# A nanobody against a Demerecviridae single-stranded DNA-binding protein

How do you cover a surface that is part hydrocarbon, part charge and part exposed backbone? This site, on a single-stranded DNA-binding protein from the Demerecviridae phages, mixes all three across helices, strands and loops. Burying nonpolar groups pays, but a polar group stripped of water needs a new partner.

Target sequence: MVKLKNHRACVVGSRNIDELDRHRIMVIGELLAKLGVAGASGNALGSDKEWDDYIFVQHFLPWNGYNDGFETDDAQMLSIDTCPEALLMEARRIAEEHHPAWDHLKRGGRAMHTRNVFQALGTSLSPETMADLTIYTASETPARVVKGGTRTAVEISRSYGIPTFNLRFTSDFEELKAILEEMLEN

Starting nanobody: QVQLVESGGGSAQPGGSLRLSCAVSGSDFNIFDAGWFRQAPGKQRELVARILGRRGKINYADSVKGRFTISRDNGWNTVYLQSNSLKPEDSAVYYCNVISVDGSTKRIENYWGQGTQVTVSS

A model of the two together, with the target as the first chain:
Amino acid sequence: MVKLKNHRACVVGSRNIDELDRHRIMVIGELLAKLGVAGASGNALGSDKEWDDYIFVQHFLPWNGYNDGFETDDAQMLSIDTCPEALLMEARRIAEEHHPAWDHLKRGGRAMHTRNVFQALGTSLSPETMADLTIYTASETPARVVKGGTRTAVEISRSYGIPTFNLRFTSDFEELKAILEEMLEN
Amino acid sequence: QVQLVESGGGSAQPGGSLRLSCAVSGSDFNIFDAGWFRQAPGKQRELVARILGRRGKINYADSVKGRFTISRDNGWNTVYLQSNSLKPEDSAVYYCNVISVDGSTKRIENYWGQGTQVTVSS
Repeated sequence: MVKLKNHRACVVGSRNIDELDRHRIMVIGELLAKLGVAGASGNALGSDKEWDDYIFVQHFLPWNGYNDGFETDDAQMLSIDTCPEALLMEARRIAEEHHPAWDHLKRGGRAMHTRNVFQALGTSLSPETMADLTIYTASETPARVVKGGTRTAVEISRSYGIPTFNLRFTSDFEELKAILEEMLEN
Repeated sequence: QVQLVESGGGSAQPGGSLRLSCAVSGSDFNIFDAGWFRQAPGKQRELVARILGRRGKINYADSVKGRFTISRDNGWNTVYLQSNSLKPEDSAVYYCNVISVDGSTKRIENYWGQGTQVTVSS
């Protein structure tokens, strides 16, 4: 059940998106804008940046310079480079809990998955900043296991009871669209 | 914390014009997006116009396209809605909305004004 408590959506996905992905992001993004919902993402190419055309997106960086992104004074871009140590340690602990191959990640991979915790749980990693829903565009196995770097944000979302929608699945797209349209009518 | 105060509402004849202003005040804030919404009695609040601050992308409700223009000053101190060719169905309370980030907590915040009444004679 989607409930707009914080008016915040985790919006993440593949670096390689096609025209159908872009169309579905547009449709959902315009509905989110009408509902006053902002996004959280990771400044990656493709899906992460596509949302910028439709809603305000706060981007979380695994390091300054990631994809030409740098932390900004106005906090539109936030980097874990300057994250308070206690908060960073908590984010890392959560990422490790939700990544089955954590011990095999190199430092950069660990940083990316640590950053993904903030996409789902927000700036304080708490109910007051966590996403109301997670919307993604990524490939999945038949068992609905997300492929690629988007997996961490989706797995964390699921574990915290945050509803998740993969726009690459027509059923998810249509369900989310209907939910948001109903909110606008009521 | 951010406070929004709408002004410029009032009565107009059909075909007339009103310019709505939304004064933005407060400390320790950054404004990214702004919009104008309206609510007629017994109806839901609906989007009228929205501007995405960094990219300047503007969206209008179909019902006002070509008649209304949203704008803002460079410092986001004021957000405007120029409302031309007014119709009786434009009668509503108009609300300003901004998306900002709190400078201290870095939370995304959604702020609304008190509203300003627009009444177009039938």

Residues are numbered sequentially along each chain, not by an antibody scheme. All structures and outcomes here are computed, not measured. Mutations are always in the binder, and each mutant is built on and compared with the incumbent, the best design so far.

## Val101Phe

Val101, in CDR3, rests against the target's Phe56 and Ala75. The phenylalanine mutant is predicted to behave as a compromised binder. No reliable pose emerges, but a ring may be too large for the space valine fills.

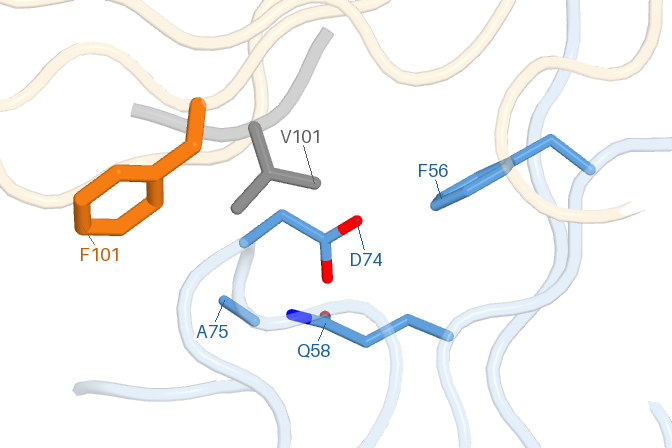
Val101Phe beside target Phe56 and Ala75, with the old side chain gray, the new one orange and target residues blue. Dashes in these pictures mark polar contacts in a single prediction; the discussion ignores those that don't recur across predictions.

## Phe32Ile

Phe32, in CDR1, lies against target Phe56, Asp74 and Gln76. With isoleucine, the modelled grip is about the same, and the incumbent stays. Ile32 reaches only Phe56, while binder Asn30 leaves target Asp74 and Val101 leaves Phe56. An aromatic ring seems dispensable here.

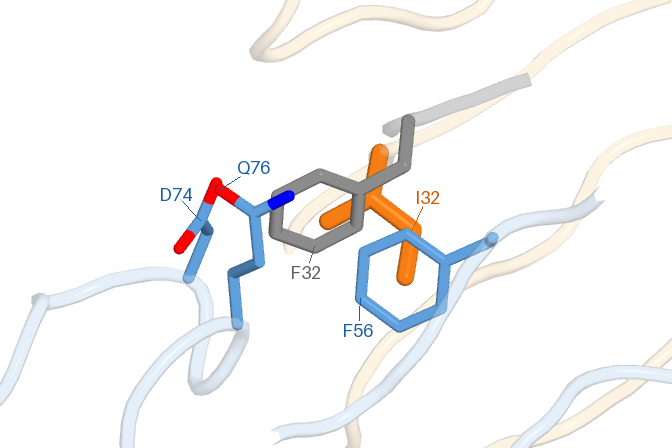
Phe32Ile with target Phe56, Asp74 and Gln76.

## Phe32Asn, Lys57Arg, Arg107Pro and Asn110Ala

Phe32 changes alongside Lys57, Arg107 and Asn110, which hydrogen-bond to the target backbone at Asp53, Glu128 and Gly36, respectively. If all four mutations are introduced, the predicted verdict is impairment. The pose is uncertain. Proline and alanine cannot donate side-chain hydrogen bonds, which may matter, but no one mutation can be blamed.

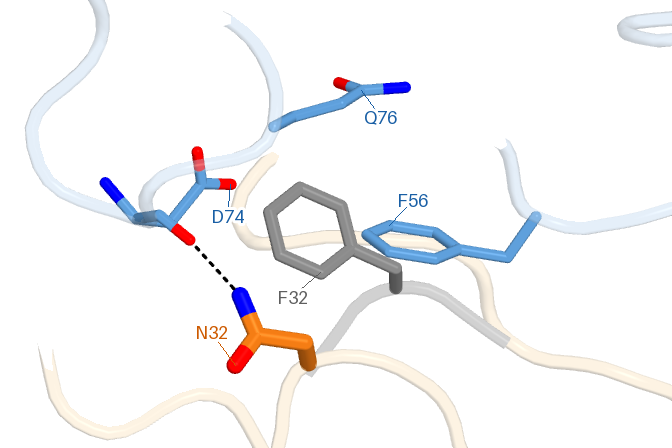
Phe32Asn with target Phe56, Asp74 and Gln76.

## Leu52Tyr and Lys106Phe

Leu52, in CDR2, touches target Tyr54 and Ile55. Lys106, in CDR3, lies along target Ala75, Leu78 and Thr123, and its backbone bonds to Gln58. This pair lowers predicted affinity and leaves no dependable pose. Either rigid ring might fit poorly where a more adaptable chain sits.

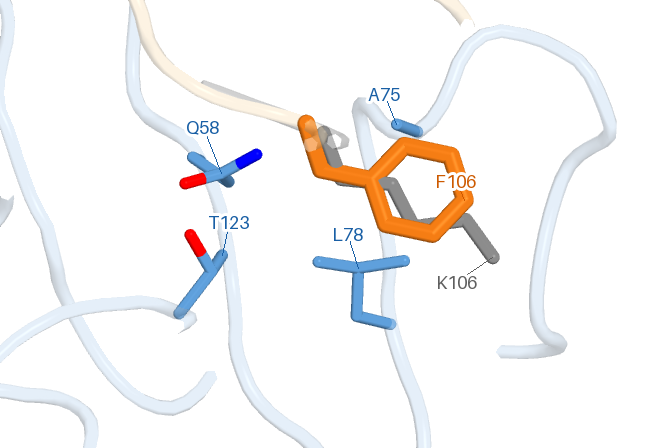
Lys106Phe with target Gln58, Ala75, Leu78 and Thr123.

## Asp33Pro

Asp33, in CDR1, touches target Phe56 and hydrogen-bonds to its backbone. My read of the prediction for proline is a probable loss in affinity. The binder cannot be placed with confidence. Proline has no polar side chain and restricts its own backbone, and either could disturb this contact.

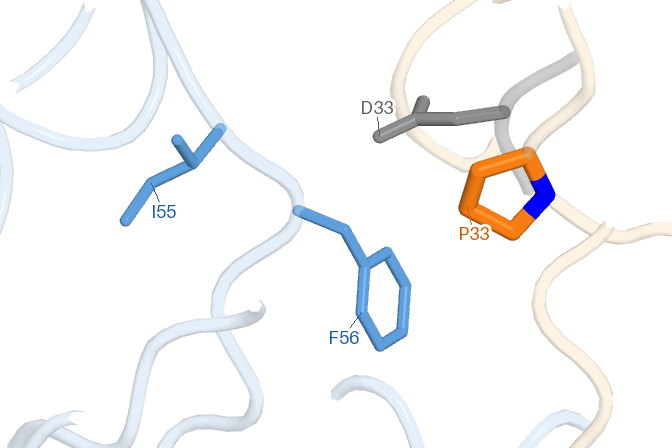
Asp33Pro with target Ile55 and Phe56.

## Val101Tyr

Val101, still against target Phe56 and Ala75, now becomes tyrosine. The mutant behaves as a weaker binder in the model, again without a trustworthy pose. Both aromatics fare poorly, so bulk is the likely common problem.

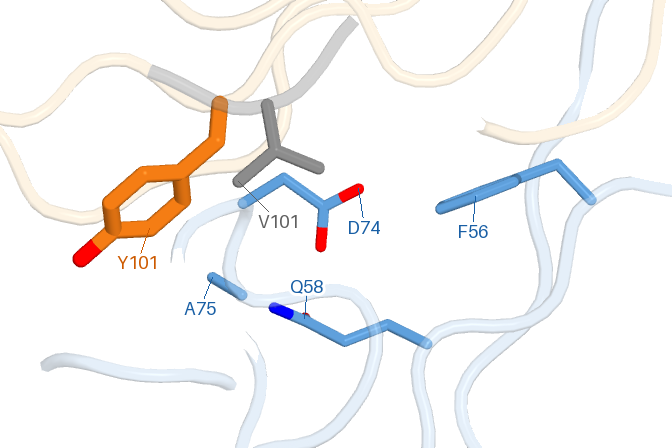
Val101Tyr with target Phe56, Gln58, Asp74 and Ala75.

## Lys57Arg

Lys57, in CDR2, hydrogen-bonds to the backbone of target Asp53. With arginine, the binder is expected to hold about as well, and the mutation is not kept. Arg57 forms a salt bridge to Asp53 as binder Arg55 loses its own, so one ion pair apparently just replaces another.

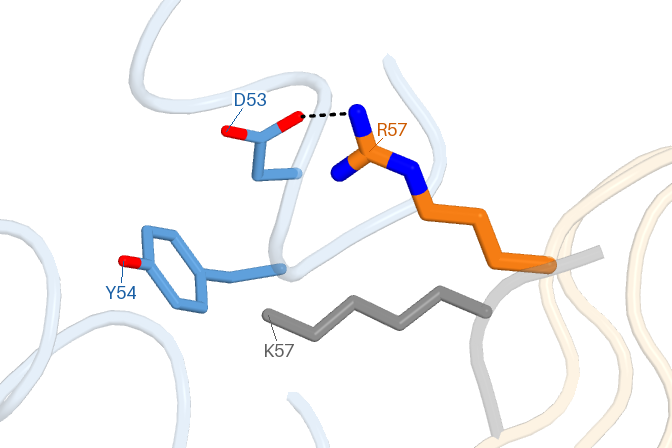
Lys57Arg with target Asp53 and Tyr54.

## Phe32His and Ile108Val

Phe32 meets target Phe56, Asp74 and Gln76, while Ile108, in CDR3, covers target Ala38, Phe56 and Gln58. The computed verdict for the pair is improvement, and it becomes the incumbent.

His32 keeps the old ring's neighbors and adds a hydrogen bond to the Asp74 backbone. The shorter Val108 no longer reaches Ala38, and binder Lys57 takes over the Asp53 salt bridge from Arg55. A polar ring plausibly suits this partly polar patch, though the credit cannot be divided.

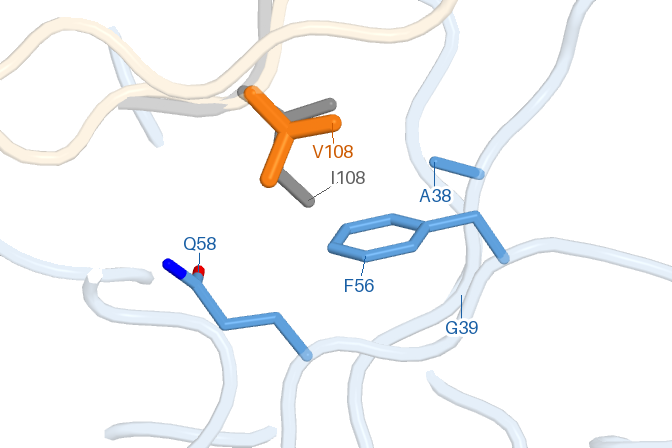
Ile108Val with target Ala38, Phe56 and Gln58.

## Ile99Val and Thr105Tyr

Both sit in CDR3, where Ile99 leans on target Phe56 and the Thr105 backbone bonds to target Thr123. Together these mutations lower predicted affinity sharply. No credible pose remains to show whether trimmed packing, tyrosine's bulk or both are responsible.

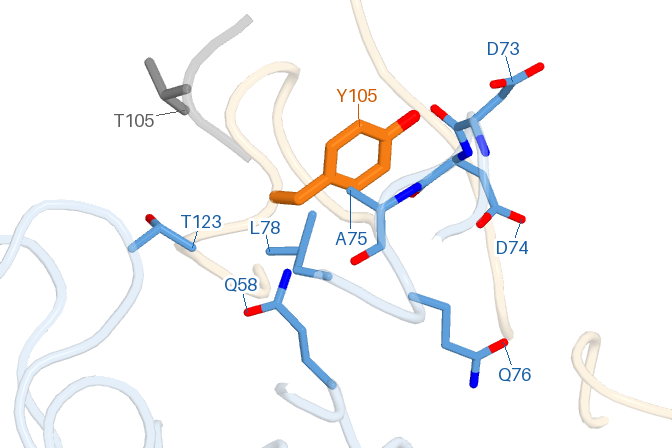
Thr105Tyr, laid onto the incumbent's pose, with target residues including Gln58, Leu78 and Thr123.

## Phe29Ser, His32Asn, Asp33Asn and Ile58Thr

His32 and Asp33 both touch target Phe56, and His32 also engages Asp74 and Gln76. Binder Phe29 and Ile58 have no steady target contact. I read this prediction as a probable loss, with the pose unresolved. Asn32 has now appeared in two weaker mutants, but never alone, and replacing two hydrophobic residues could also unsettle the binder's loops.

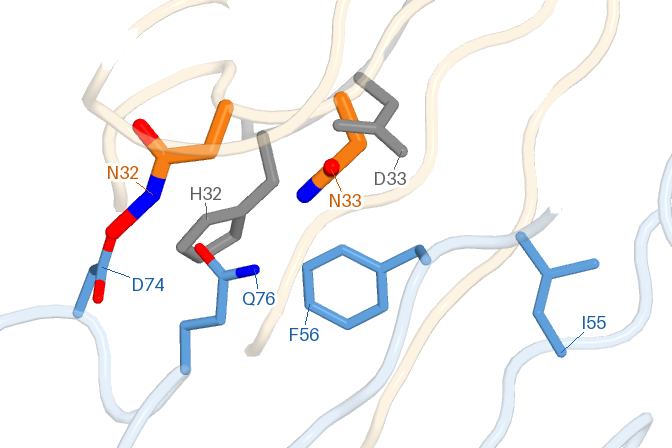
His32Asn and Asp33Asn with target Ile55, Phe56, Asp74 and Gln76.

## Val108Thr

Val108 sits against target Phe56 and Gln58. The threonine mutant is predicted to behave as an improved binder and becomes the incumbent.

Thr108 keeps those contacts, reaches target Ala38 and hydrogen-bonds to target Arg8. Binder Asp33 also recovers its bond to the Phe56 backbone. Threonine is shaped much like valine, so its hydroxyl probably gains a partner at little cost to packing.

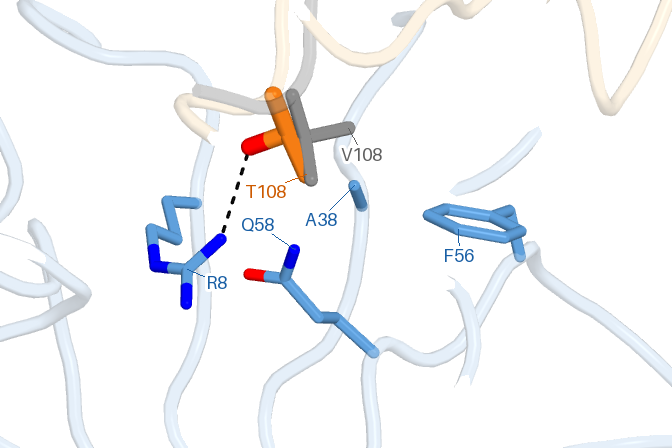
Val108Thr with target Arg8, Ala38, Phe56 and Gln58.

## Arg50Phe

Arg50, in CDR2, rests on target Ala33 in a helix. With phenylalanine, the modelled grip is worse. Phe50 finds no steady contact, although binder Leu52 picks up target Ile55. The stiff ring may be unable to follow arginine's path to the surface.

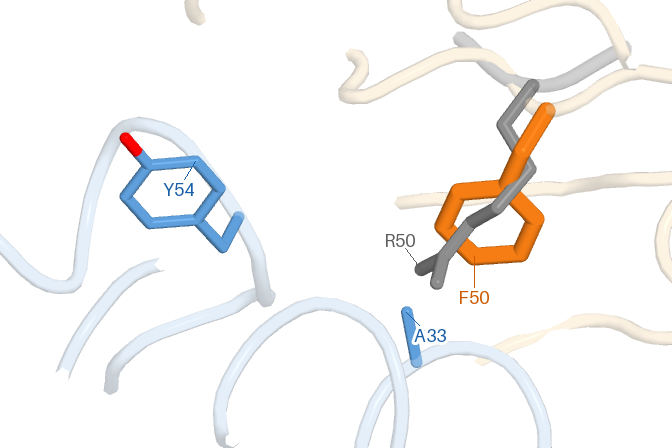
Arg50Phe with target Ala33 and Tyr54.

## Asp102Ser

Asp102, in CDR3, makes no lasting contact with the target. If serine is introduced, the predicted verdict is improvement, and the mutation is carried forward. Ser102 makes no lasting contact either, so contacts do not explain the gain. Removing a negative charge might help on approach to an acidic site, but that is conjecture.

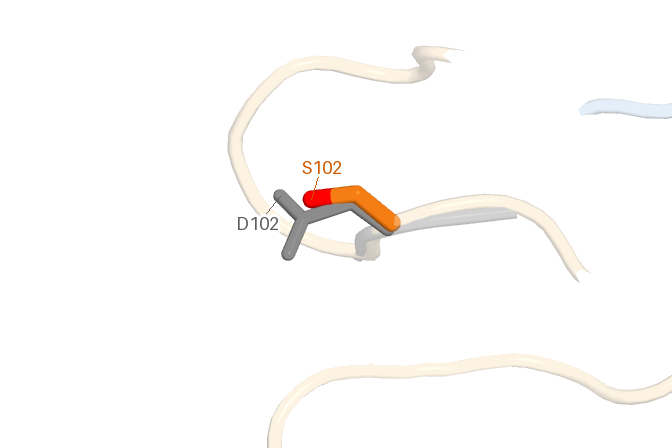
Asp102Ser, with no target residue close enough to draw.

## Thr108Val

Thr108 bonds to target Arg8 and touches Ala38, Phe56 and Gln58. Returning to valine lowers computed affinity, so threonine stays. Val108 touches Arg8 but cannot hydrogen-bond to it, Ala38 is lost, and so is the backbone bond from binder Thr105 to target Thr123. The reversal supports a role for the hydroxyl in this background.

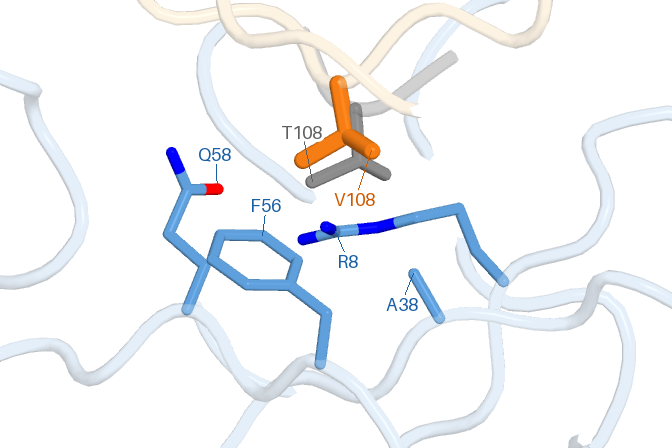
Thr108Val with target Arg8, Ala38, Phe56 and Gln58.

## Asp33Gln and Arg50Ile

Asp33 bonds to the backbone of target Phe56, and in this incumbent Arg50 bonds to that of target Tyr54. My read of the prediction is a probable gain, and both mutations are kept.

Gln33 preserves the Phe56 contacts, while Ile50 only grazes target Ala33. Two charges have gone, which may make the surface cheaper to bury, but neither mutation is tested alone.

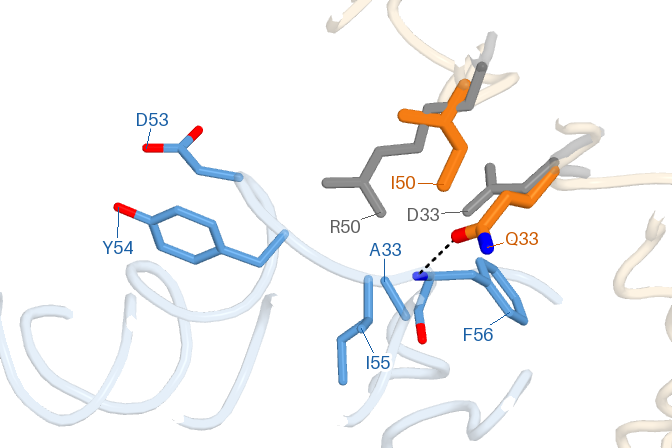
Asp33Gln and Arg50Ile with target Ala33, Tyr54 and Phe56.

## Ile31Val, Arg54Ser, Ser100Ala and Thr108Val

Binder Arg54 forms a salt bridge with target Asp74, and Thr108 bonds to target Arg8. Ile31 and Ser100 have no steady target contact. This mutant is predicted to behave as a better binder and becomes the incumbent.

Both polar links disappear. Ser54 just brushes target Gln76, Val108 rests on Arg8, Phe56 and Gln58, and Val31 and Ala100 remain out of contact. Elsewhere, binder Val101 gains target Ala75 and Asn110 bonds to the Gly36 backbone, while some other CDR3 contacts lapse. The contacts give no clear explanation. Since Thr108Val alone was unfavorable, its companions or the changed background presumably offset it.

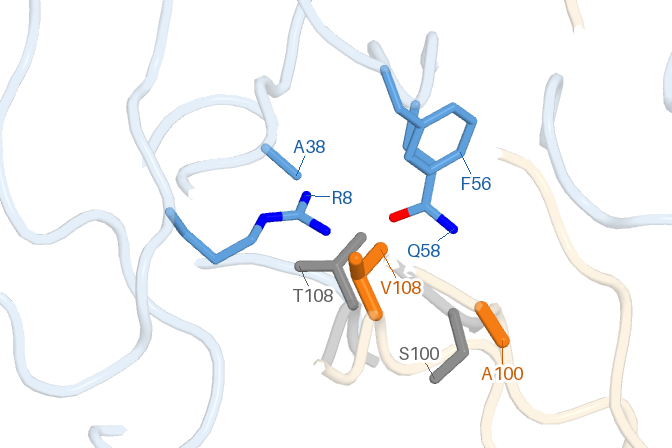
Thr108Val and Ser100Ala with target Arg8, Ala38, Phe56 and Gln58.

## Ile50Lys

Ile50 now sits against target Ala33. With lysine, the binder is expected to grip less well. Lys50 keeps that contact and bonds to the backbone of target Tyr54, and binder Ser54 and Lys57 also gain hydrogen bonds. These additions do not account for a loss, but partly burying a charge may cost more than they repay.

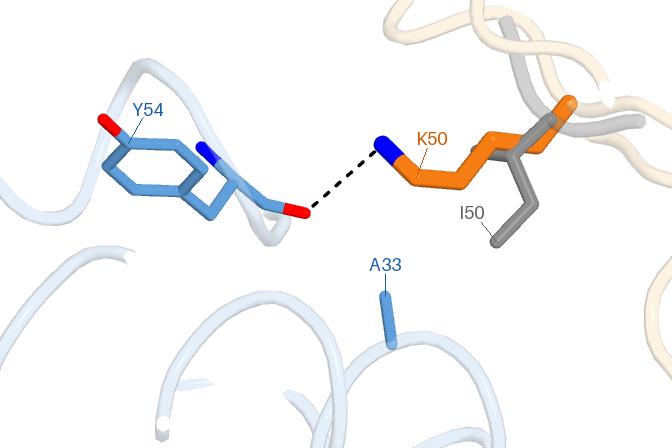
Ile50Lys with target Ala33 and Tyr54.

## Ile58Thr and Val108Ile

Binder Ile58 has no steady target contact, while Val108 touches target Arg8, Phe56 and Gln58. The computed verdict for the pair is no real change, so the incumbent stands. Thr58 stays out of contact, Ile108 adds target Ala38, and binder Thr105 regains its bond to target Thr123. Either these contacts are worth little or Thr58 offsets them.

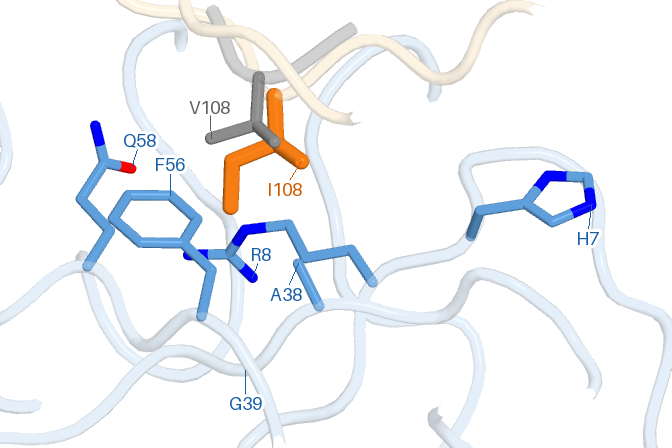
Val108Ile with target Arg8, Ala38, Phe56 and Gln58.

## The resulting design

The best design carries Ile31Val, Phe32His, Asp33Gln, Arg50Ile, Arg54Ser, Ser100Ala, Asp102Ser and Ile108Val. It is predicted to bind far better than the starting nanobody, with a confidently modelled interface.

Final sequence: QVQLVESGGGSAQPGGSLRLSCAVSGSDFNVHQAGWFRQAPGKQRELVAIILGSRGKINYADSVKGRFTISRDNGWNTVYLQSNSLKPEDSAVYYCNVIAVSGSTKRVENYWGQGTQVTVSS

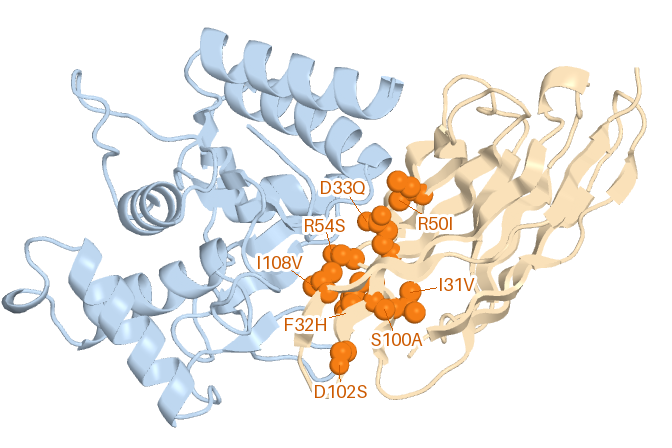
The final complex, with the target pale blue, the binder pale orange and side chains that differ from the start as orange spheres.

## What this target wants

The predictions favor moderately sized side chains around target Phe56, the hub of the site. Binder position 101 prefers valine to the aromatics tried. Position 108 accepts branched residues: threonine beats valine in direct comparisons, probably by bonding to target Arg8, although the best design has valine. His32 and Gln33, each introduced with another mutation, offer hydrogen bonds to the target backbone at Asp74 and Phe56.

Beside target Ala33, the models prefer isoleucine to lysine at binder position 50, and phenylalanine does worse than arginine. Serine is favored over aspartate at 102. A basic CDR2 residue, Arg55 in the final design, pairs with target Asp53, whereas the salt bridge to Asp74 appears expendable.

Binder Leu52 on target Tyr54 and Ile55, Lys106 at Gln58, Arg107 at Glu128 and Asn110 at Gly36 complete the main contacts. They were replaced only in combinations that fared worse, as were Ile99 and Thr105, so leaving them alone is the cautious choice. The predictions argue against proline at 33, against new bulky aromatics at this interface, and against assuming that extra hydrogen bonds mean a better design.